The target was a histidine kinase from Desulfobulbaceae, possibly a single domain of the protein.

Target sequence: MKDLQWNREFALEQAGEDEELLAELLELLISASGADLARIKQGYQEQDAGKMADAAHSIKGAAASLGIEEFRQTASALEQAGRSGDLAGAFALLPALEDIISQLADLK

Starting nanobody, numbered sequentially rather than by an antibody scheme: EVQLVESGGGLVQAGESLRLSCAASGSLFNVLAMGWYRQPPGKQREGVAAISPRGRTLYAESVKGRFAISKANAKNTVYLQMNSLRPEDTAVYYCKVALTGASYWGQGTQVTVSS

Predicted structure:
């Protein structure tokens, strides 16, 4: 299984070279992404593609700011599916998003 | 460009099994997800199963425990093992591949389950 890649140098630069701040931002990403994933799952159950897109958009922005490109790309694809009303397409991306979120704690 | 070819559909009796295959060809860069969908007669297309690049799976509640999605990365192929088939599983089954910036559908394969 391929490990999640992290552009840590980019993320540290965004944190002003502050290692403690970077660690805090990563912990915030983990918790916020978990909440957003729950919101996406709820949106799918409710057949609310817009709710899925909004939560995916939040993940996309946070992933971009912390240099986790696979996370950003997956969230972006889910957002696009949600914006187009494509619930089936969004369904296909849920396990990929969940898989990435489960690996965030392994980043340092 | 990516092309998807489904195979393995057919007519079976309730309780029997089928295995669907979806062979992908073309420019398969940055695959984000692969999945199986179905369109029952007179209904909208619905998600059945999906698999992540790292192998995490998701199933619709109606098929959980009966269907299993898997993939063979070296062959760019995704499979759907369908066990304990029921008449309500009758549908055209489609595979889909999501890439960065694009997604592609297969042509569909008919599965008919008689009681």
């Amino acid at each position: 299984m391929k490990d999640l890649q992290w552009n840590r140098e980019f993320a540290l630069e965004q944190a002003g070279e502050d290692e403690e701040l970077l660690a805090e931002l990563l912990e915030l990403l983990i918790s916020a992404s978990g909440a957003d994933l729950a919101r996406i799952k709820q949106g799918y159950q409710e057949q609310d593609a817009g709710k899925m897109a909004d939560a995916a958009h939040s993940i996309k922005g946070a992933a971009a700011s912390l240099g986790i490109e696979e996370f950003r790309q997956t969230a972006s694809a889910l957002e696009q599916a949600g914006r187009s009303g494509d619930l089936a397409g969004a369904f296909a991306l849920l396990p990929a998003l969940e898989d990435i979120i489960s690996q965030l704690a392994d980043l340092k | 460009e990516v092309q998807l070819v489904e195979s393995g559909g057919g007519l079976v009796q309730a309780g029997e099994s089928l295995r669907l295959s979806c062979a992908a060809s073309g420019s398969l860069f940055n695959v984000l997800a692969m999945g199986w969908y179905r369109q029952p007669p007179g209904k909208q297309r619905e998600g059945v199963a999906a698999i992540s690049p790292r192998g995490r799976t998701l199933y619709a509640e109606s098929v959980k425990g009966r269907f299993a999605i898997s993939k063979a990365n070296a062959k760019n192929t995704v499979y759907l093992q369908m066990n304990s088939l029921r008449p309500e599983d009758t549908a055209v089954y489609y595979c889909k591949v999501a890439l960065t910036g694009a997604s592609y559908w297969g042509q569909g394969t008919q599965v008919t389950v008689s009681s």

All structures and effects on binding described here were computed, not measured.

## Round 1: Position 100

Changing threonine 100 to alanine in CDR3 made the nanobody more likely to bind, by the model, and this variant became the baseline. Threonine had only grazed the target's Gln73, whereas alanine packed against it, perhaps because the smaller side chain allowed a closer approach. The binder's Arg56 lost its hydrogen bond to the target's Ser102.

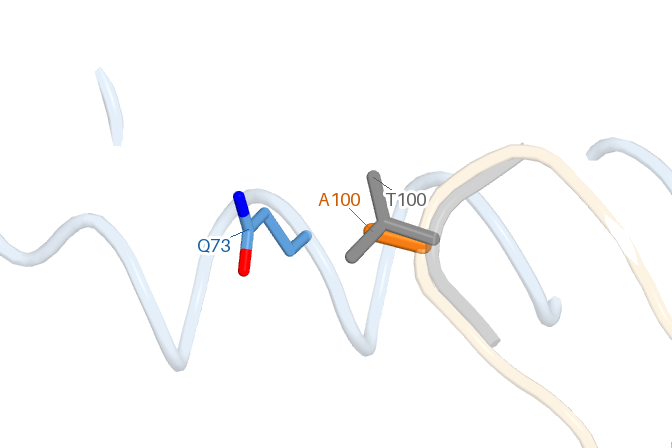
Threonine 100 to alanine, with the old side chain in gray, the new one in orange and the target's Gln73 in blue. These views use one predicted model apiece and draw its polar contacts as dashes; the description keeps to bonds found in a majority of the models.

## Round 2: Positions 56 and 100

Arginine 56 to histidine in CDR2, combined with alanine 100 to threonine, made predicted binding far less likely. Arginine had lain against the target's Pro95 and formed salt bridges with Glu98 and Asp99; histidine reached only Asp99. The restored threonine hydrogen-bonded to the target's Gln73, but had already fared worse than alanine, so histidine could not take all the blame.

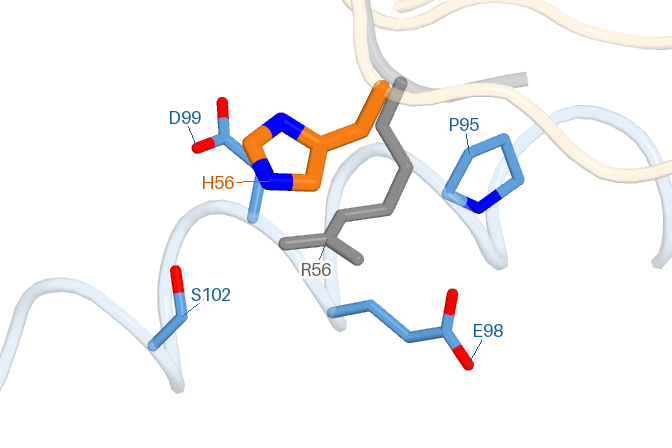
Arginine 56 to histidine, with target residues Pro95, Glu98, Asp99 and Ser102.

## Round 3: Position 54

With arginine 54 changed to asparagine in CDR2, the model judged binding less likely. Asparagine preserved the hydrogen bond to the backbone of the target's Lys2, but lost the salt bridge to Glu70 and the packing against Asp99 and Gln103. A short, neutral side chain seemed ill suited to this acidic site.

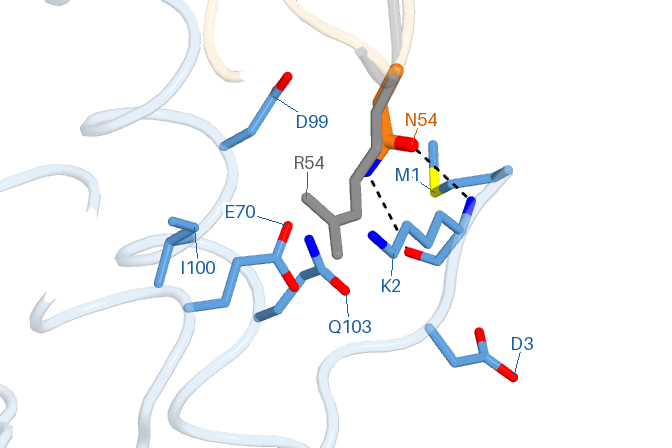
Arginine 54 to asparagine, with target residues including Lys2, Glu70, Asp99 and Gln103.

## Round 4: Position 56

Substituting arginine 56 to asparagine left the modelled likelihood of binding about the same, and the baseline was retained. The salt bridges to the target's Glu98 and Asp99 gave way to hydrogen bonds with Glu98 and the Pro95 backbone, while packing on Pro95 and Asp99 persisted. Positive charge thus appeared dispensable here, at least in this design.

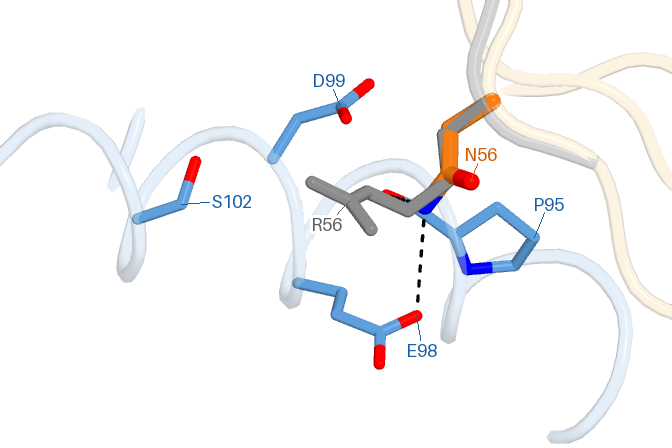
Arginine 56 to asparagine, with target residues Pro95, Glu98, Asp99 and Ser102.

## Round 5: Position 54

Arginine 54 to valine left the nanobody much less likely to bind, by the model. No reliable pose emerged for comparing contacts. Valine's side chain can form neither hydrogen bonds nor salt bridges, which plausibly explained why it fared worse than asparagine near the target's Lys2 and Glu70.

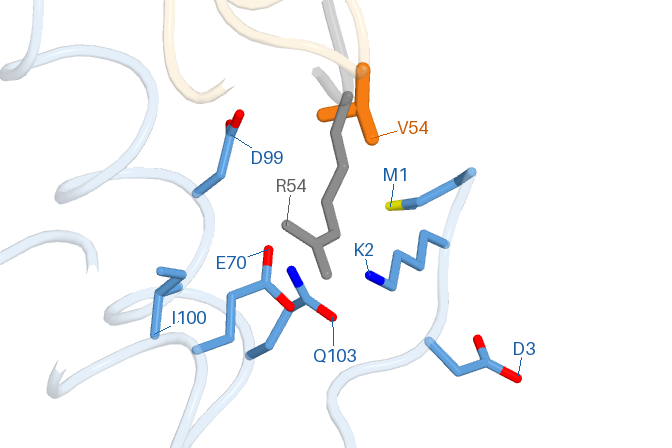
Arginine 54 to valine, with target residues including Lys2, Glu70, Asp99 and Gln103.

## Round 6: Position 32

In CDR1, leucine 32 to phenylalanine sharply lowered the predicted likelihood of binding. Leucine had spanned the target's Gln73 and Leu93, whereas the ring touched Gln73 and Ala77 and left Leu93. The binder's Ala100 also lost contact with Gln73, suggesting that the added bulk disturbed neighboring packing.

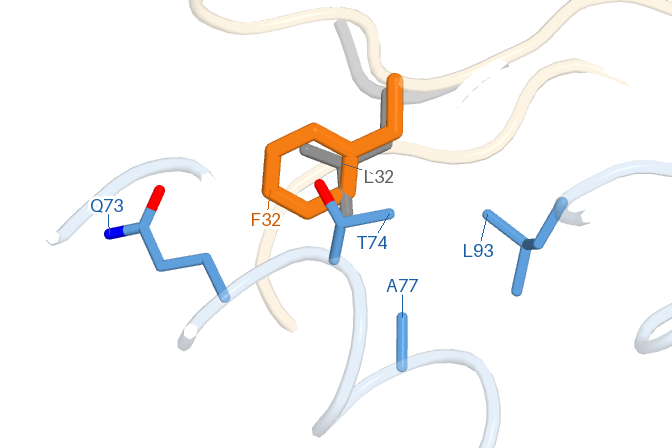
Leucine 32 to phenylalanine, with target residues Gln73, Thr74, Ala77 and Leu93.

## Round 7: Positions 33 and 100

Alanine 33 to phenylalanine in CDR1, together with alanine 100 to tyrosine, made binding far less likely by the model, which found no dependable pose. In the baseline, the binder's Ala33 rested on the target's Ala92 and Leu93, and its Ala100 on Gln73. Either ring, or both, may have been too large for these close contacts.

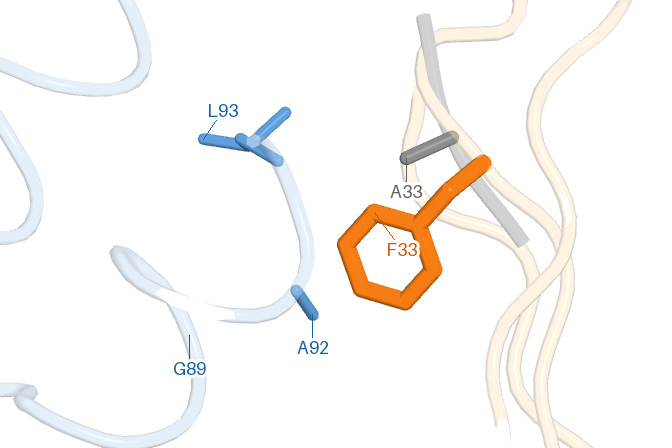
Alanine 33 to phenylalanine, with target residues Gly89, Ala92 and Leu93.

## Round 8: Position 50

Predicted binding became much less likely when alanine 50 was changed to isoleucine in CDR2. Alanine had nestled against the target's Phe91, Ala92 and Pro95, but isoleucine touched only Ala92. The binder's Leu32, Tyr37 and Leu58 also lost packing, as though the branched side chain held the surfaces apart.

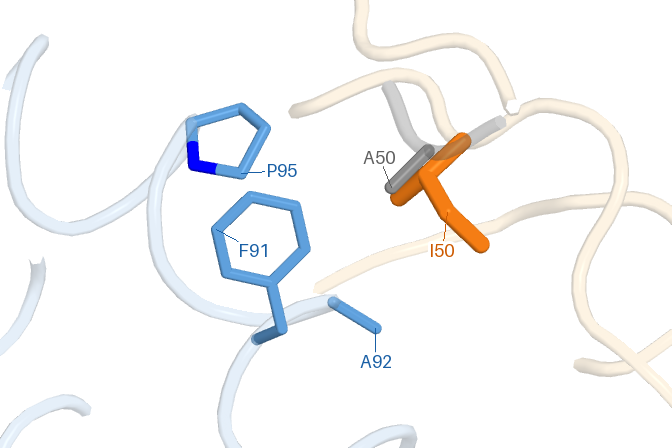
Alanine 50 to isoleucine, with target residues Phe91, Ala92 and Pro95.

## Round 9: Positions 53 and 58

Proline 53 to isoleucine and leucine 58 to arginine, both in CDR2, made the nanobody far more likely to bind, by the model, and were carried forward. Arg58 kept leucine's packing on the target's Phe91, Leu94 and Pro95 and added a salt bridge to Glu98, a dual role suited to its long stem and charged tip. Position 53 remained peripheral, brushing the target's Glu70 instead of Ala96.

The binder's framework residue Tyr37 gained packing on the target's Phe91 and hydrogen bonds to the backbone of Gly89 and Ala92. Meanwhile, the binder's Arg56 and Lys96 lost their salt bridges to Asp99 and Asp86, respectively. This round could not apportion the gain between the substitutions.

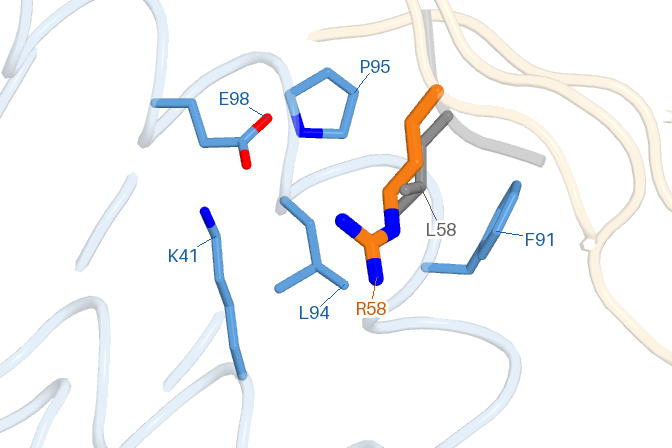
Leucine 58 to arginine, with target residues Lys41, Phe91, Leu94, Pro95 and Glu98.

## Round 10: Positions 58 and 99

Pairing arginine 58 to isoleucine with leucine 99 to lysine in CDR3 greatly reduced the modelled likelihood of binding. Isoleucine retained the hydrophobic contacts but could not pair with the target's Glu98, and the binder's Tyr37 lost its Gly89 hydrogen bond and Phe91 packing. Neither residue at binder position 99 made a lasting contact with the target.

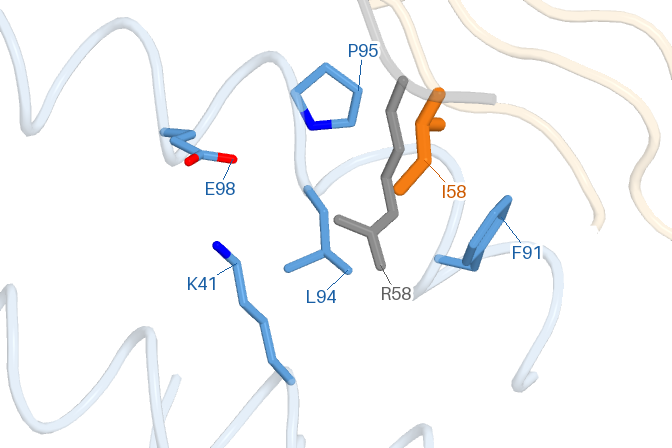
Arginine 58 to isoleucine, with target residues Lys41, Phe91, Leu94, Pro95 and Glu98.

## Round 11: Positions 53 and 56

After isoleucine 53 to histidine and arginine 56 to lysine, the model considered binding much less likely. His53 gained a hydrogen bond to the target's Glu70, while Lys56 packed as arginine had but lacked its hydrogen bond to Ser102. The binder's Leu32 also left the target's Gln73. These modest changes did not readily explain so large a decline.

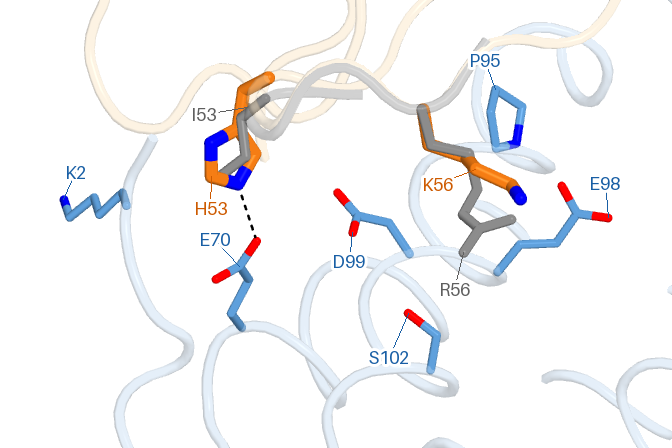
Arginine 56 to lysine and isoleucine 53 to histidine, with target residues including Glu70, Asp99 and Ser102.

## Round 12: Position 53

Isoleucine 53 to arginine made predicted binding far less likely. Arginine turned a glancing contact with the target's Glu70 into packing and a salt bridge, but the binder's Leu32 lost the target's Leu93, and its Tyr37 lost the Gly89 hydrogen bond. As perhaps with histidine, engaging Glu70 from here may have cost better contacts elsewhere.

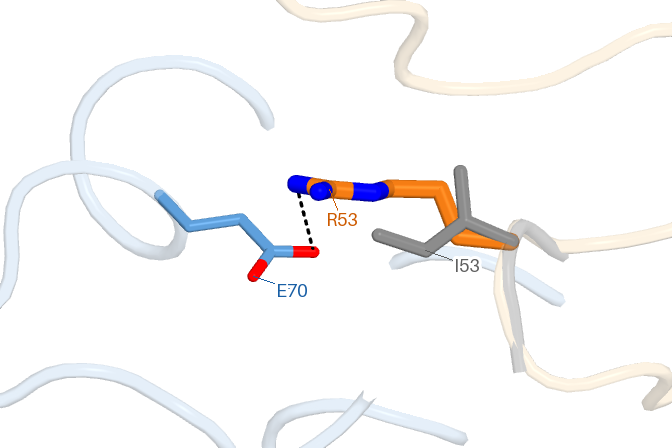
Isoleucine 53 to arginine, with the target's Glu70.

## Round 13: Position 54

Tried on the current baseline, arginine 54 to asparagine made the nanobody much less likely to bind, by the model, and yielded no trustworthy pose. The arginine now formed salt bridges with the target's Asp99 as well as Glu70, which may explain why removing it cost more than in round 3.

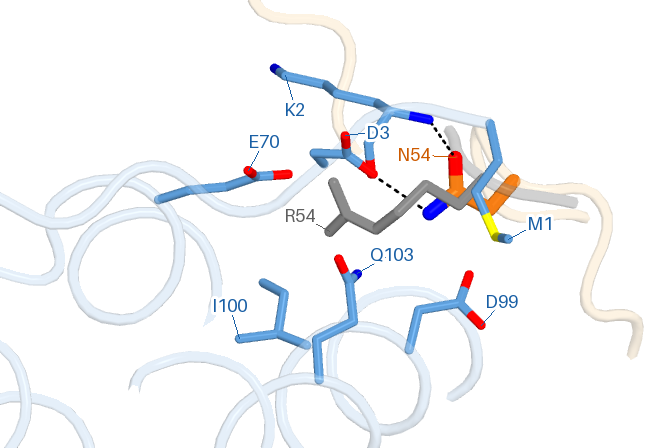
Arginine 54 to asparagine, with target residues including Lys2, Glu70, Asp99 and Gln103.

## Round 14: Positions 52 and 57

The computed likelihood of binding fell steeply with serine 52 to methionine and threonine 57 to leucine, both in CDR2. The complex could not be placed with confidence. Ser52 had packed against the target's Ala96 and hydrogen-bonded to Asp99, while Thr57 only skimmed Pro95. Replacing the small hydroxyl-bearing serine was the more obvious suspect, although neither substitution was tested alone.

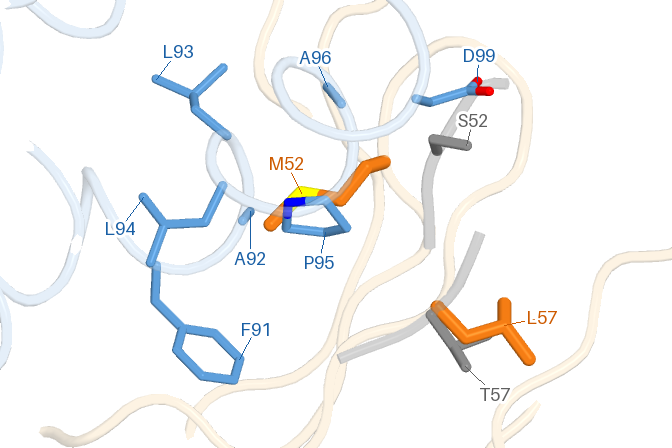
Serine 52 to methionine and threonine 57 to leucine, laid onto the baseline pose, with target residues including Pro95, Ala96 and Asp99.

## Round 15: Position 33

Alanine 33 to isoleucine left binding far less likely, by the model, again without a reliable pose. Alanine had sat directly against the target's Ala92. Taken with the phenylalanine variant of round 7, this suggested little room for a larger side chain.

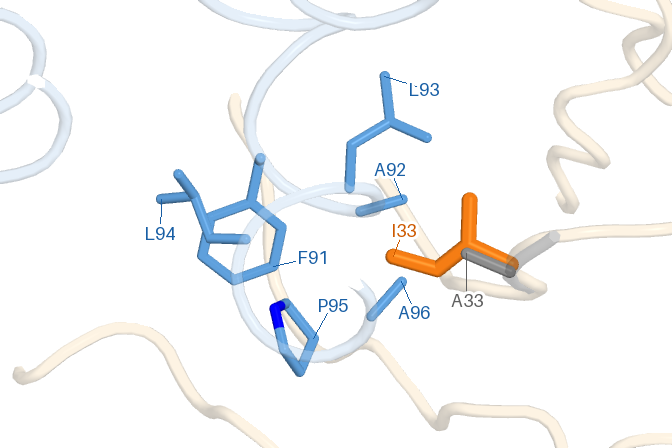
Alanine 33 to isoleucine, laid onto the baseline pose, with target residues Phe91 through Ala96.

## Round 16: Position 58

On its own, arginine 58 to isoleucine made predicted binding less likely. As in round 10, packing on the target's Phe91, Leu94 and Pro95 survived, while the Glu98 salt bridge and some contacts of the binder's Tyr37 and Ala33 disappeared. This supported a role for arginine's charge. The milder decline also implied that the binder's Lys99 had been harmful, for reasons the contacts did not reveal.

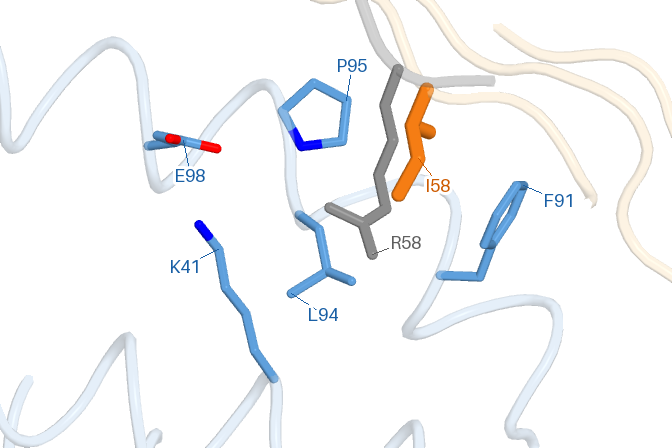
Arginine 58 to isoleucine, with target residues Lys41, Phe91, Leu94, Pro95 and Glu98.

## Round 17: Position 98

With alanine 98 changed to phenylalanine in CDR3, the model found binding more likely, and the substitution joined the baseline. Alanine had scarcely reached the target's Leu93, whereas the ring covered Gly89, Ala92 and Leu93, apparently filling vacant space over a nonpolar patch. The binder's Lys96 regained its salt bridge to the target's Asp86. The gain came despite lost backbone hydrogen bonds to the target's Ala88 and Gly89, and despite the binder's Arg58 lying near the like-charged target residue Lys41.

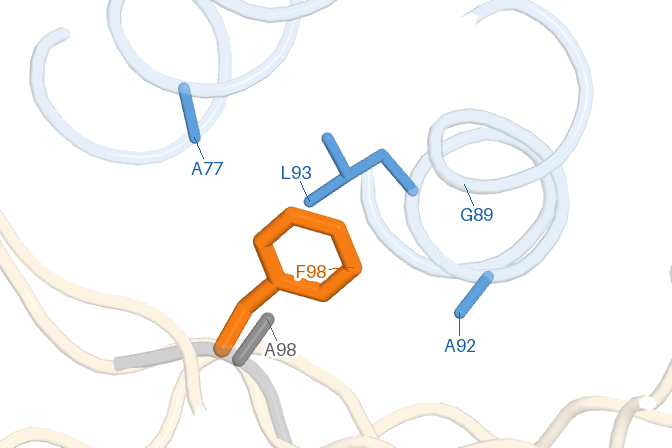
Alanine 98 to phenylalanine, with target residues Ala77, Gly89, Ala92 and Leu93.

## Round 18: Positions 59 and 98

Tyrosine 59 to phenylalanine in CDR2, along with phenylalanine 98 to leucine, lowered the modelled likelihood of binding. Position 59 only brushed the target's Phe91 with either ring. Leu98 reached just Leu93, and the binder's Tyr37 lost its hydrogen bond to the Ala92 backbone. Reduced coverage at position 98 was the likelier cause, though it was not isolated.

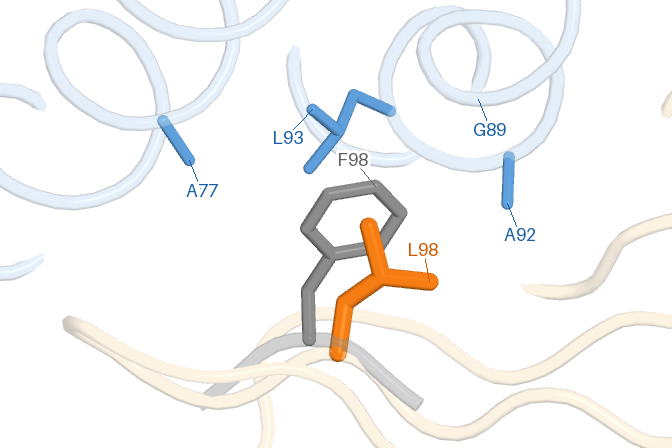
Phenylalanine 98 to leucine, with target residues Ala77, Gly89, Ala92 and Leu93.

## The final design and the target's preferences

The best design was that of round 17, carrying proline 53 to isoleucine, leucine 58 to arginine, alanine 98 to phenylalanine and threonine 100 to alanine. By the model, it was far more likely to bind than the starting nanobody, and its interface was predicted with confidence.

Final sequence: EVQLVESGGGLVQAGESLRLSCAASGSLFNVLAMGWYRQPPGKQREGVAAISIRGRTRYAESVKGRFAISKANAKNTVYLQMNSLRPEDTAVYYCKVFLAGASYWGQGTQVTVSS

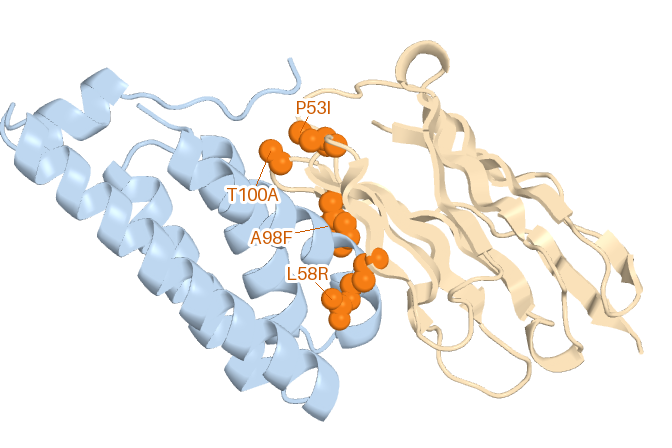
The whole final complex, with the target in pale blue, the binder in pale orange and the side chains that differ from the start as orange spheres.

The predictions favored a close fit along the target's helical surface from Ala88 to Gln103. On the binder, this meant alanine at positions 33 and 50 against the target's Ala92, and alanine at 100 and leucine at 32 beside its Gln73. Aromatic bulk was favored at binder position 98, over the target's Gly89, Ala92 and Leu93, while the binder's Tyr37, never varied, supplied backbone hydrogen bonds nearby.

The target's acidic residues were best met by arginine at binder position 54, reaching Glu70 and Asp99, and at 58, combining hydrophobic packing with a salt bridge to Glu98. The binder's Ser52 and Lys96 added polar contacts to Asp99 and Asp86, though neither was tested alone. Binder position 56 accepted arginine or, in an earlier baseline, asparagine.

The predictions argued against larger side chains at binder positions 32, 33 and 50, against short neutral ones at 54, and against a purely hydrophobic one at 58. They also disfavored arginine at 53, where a new salt bridge came with lost contacts in the center of the interface.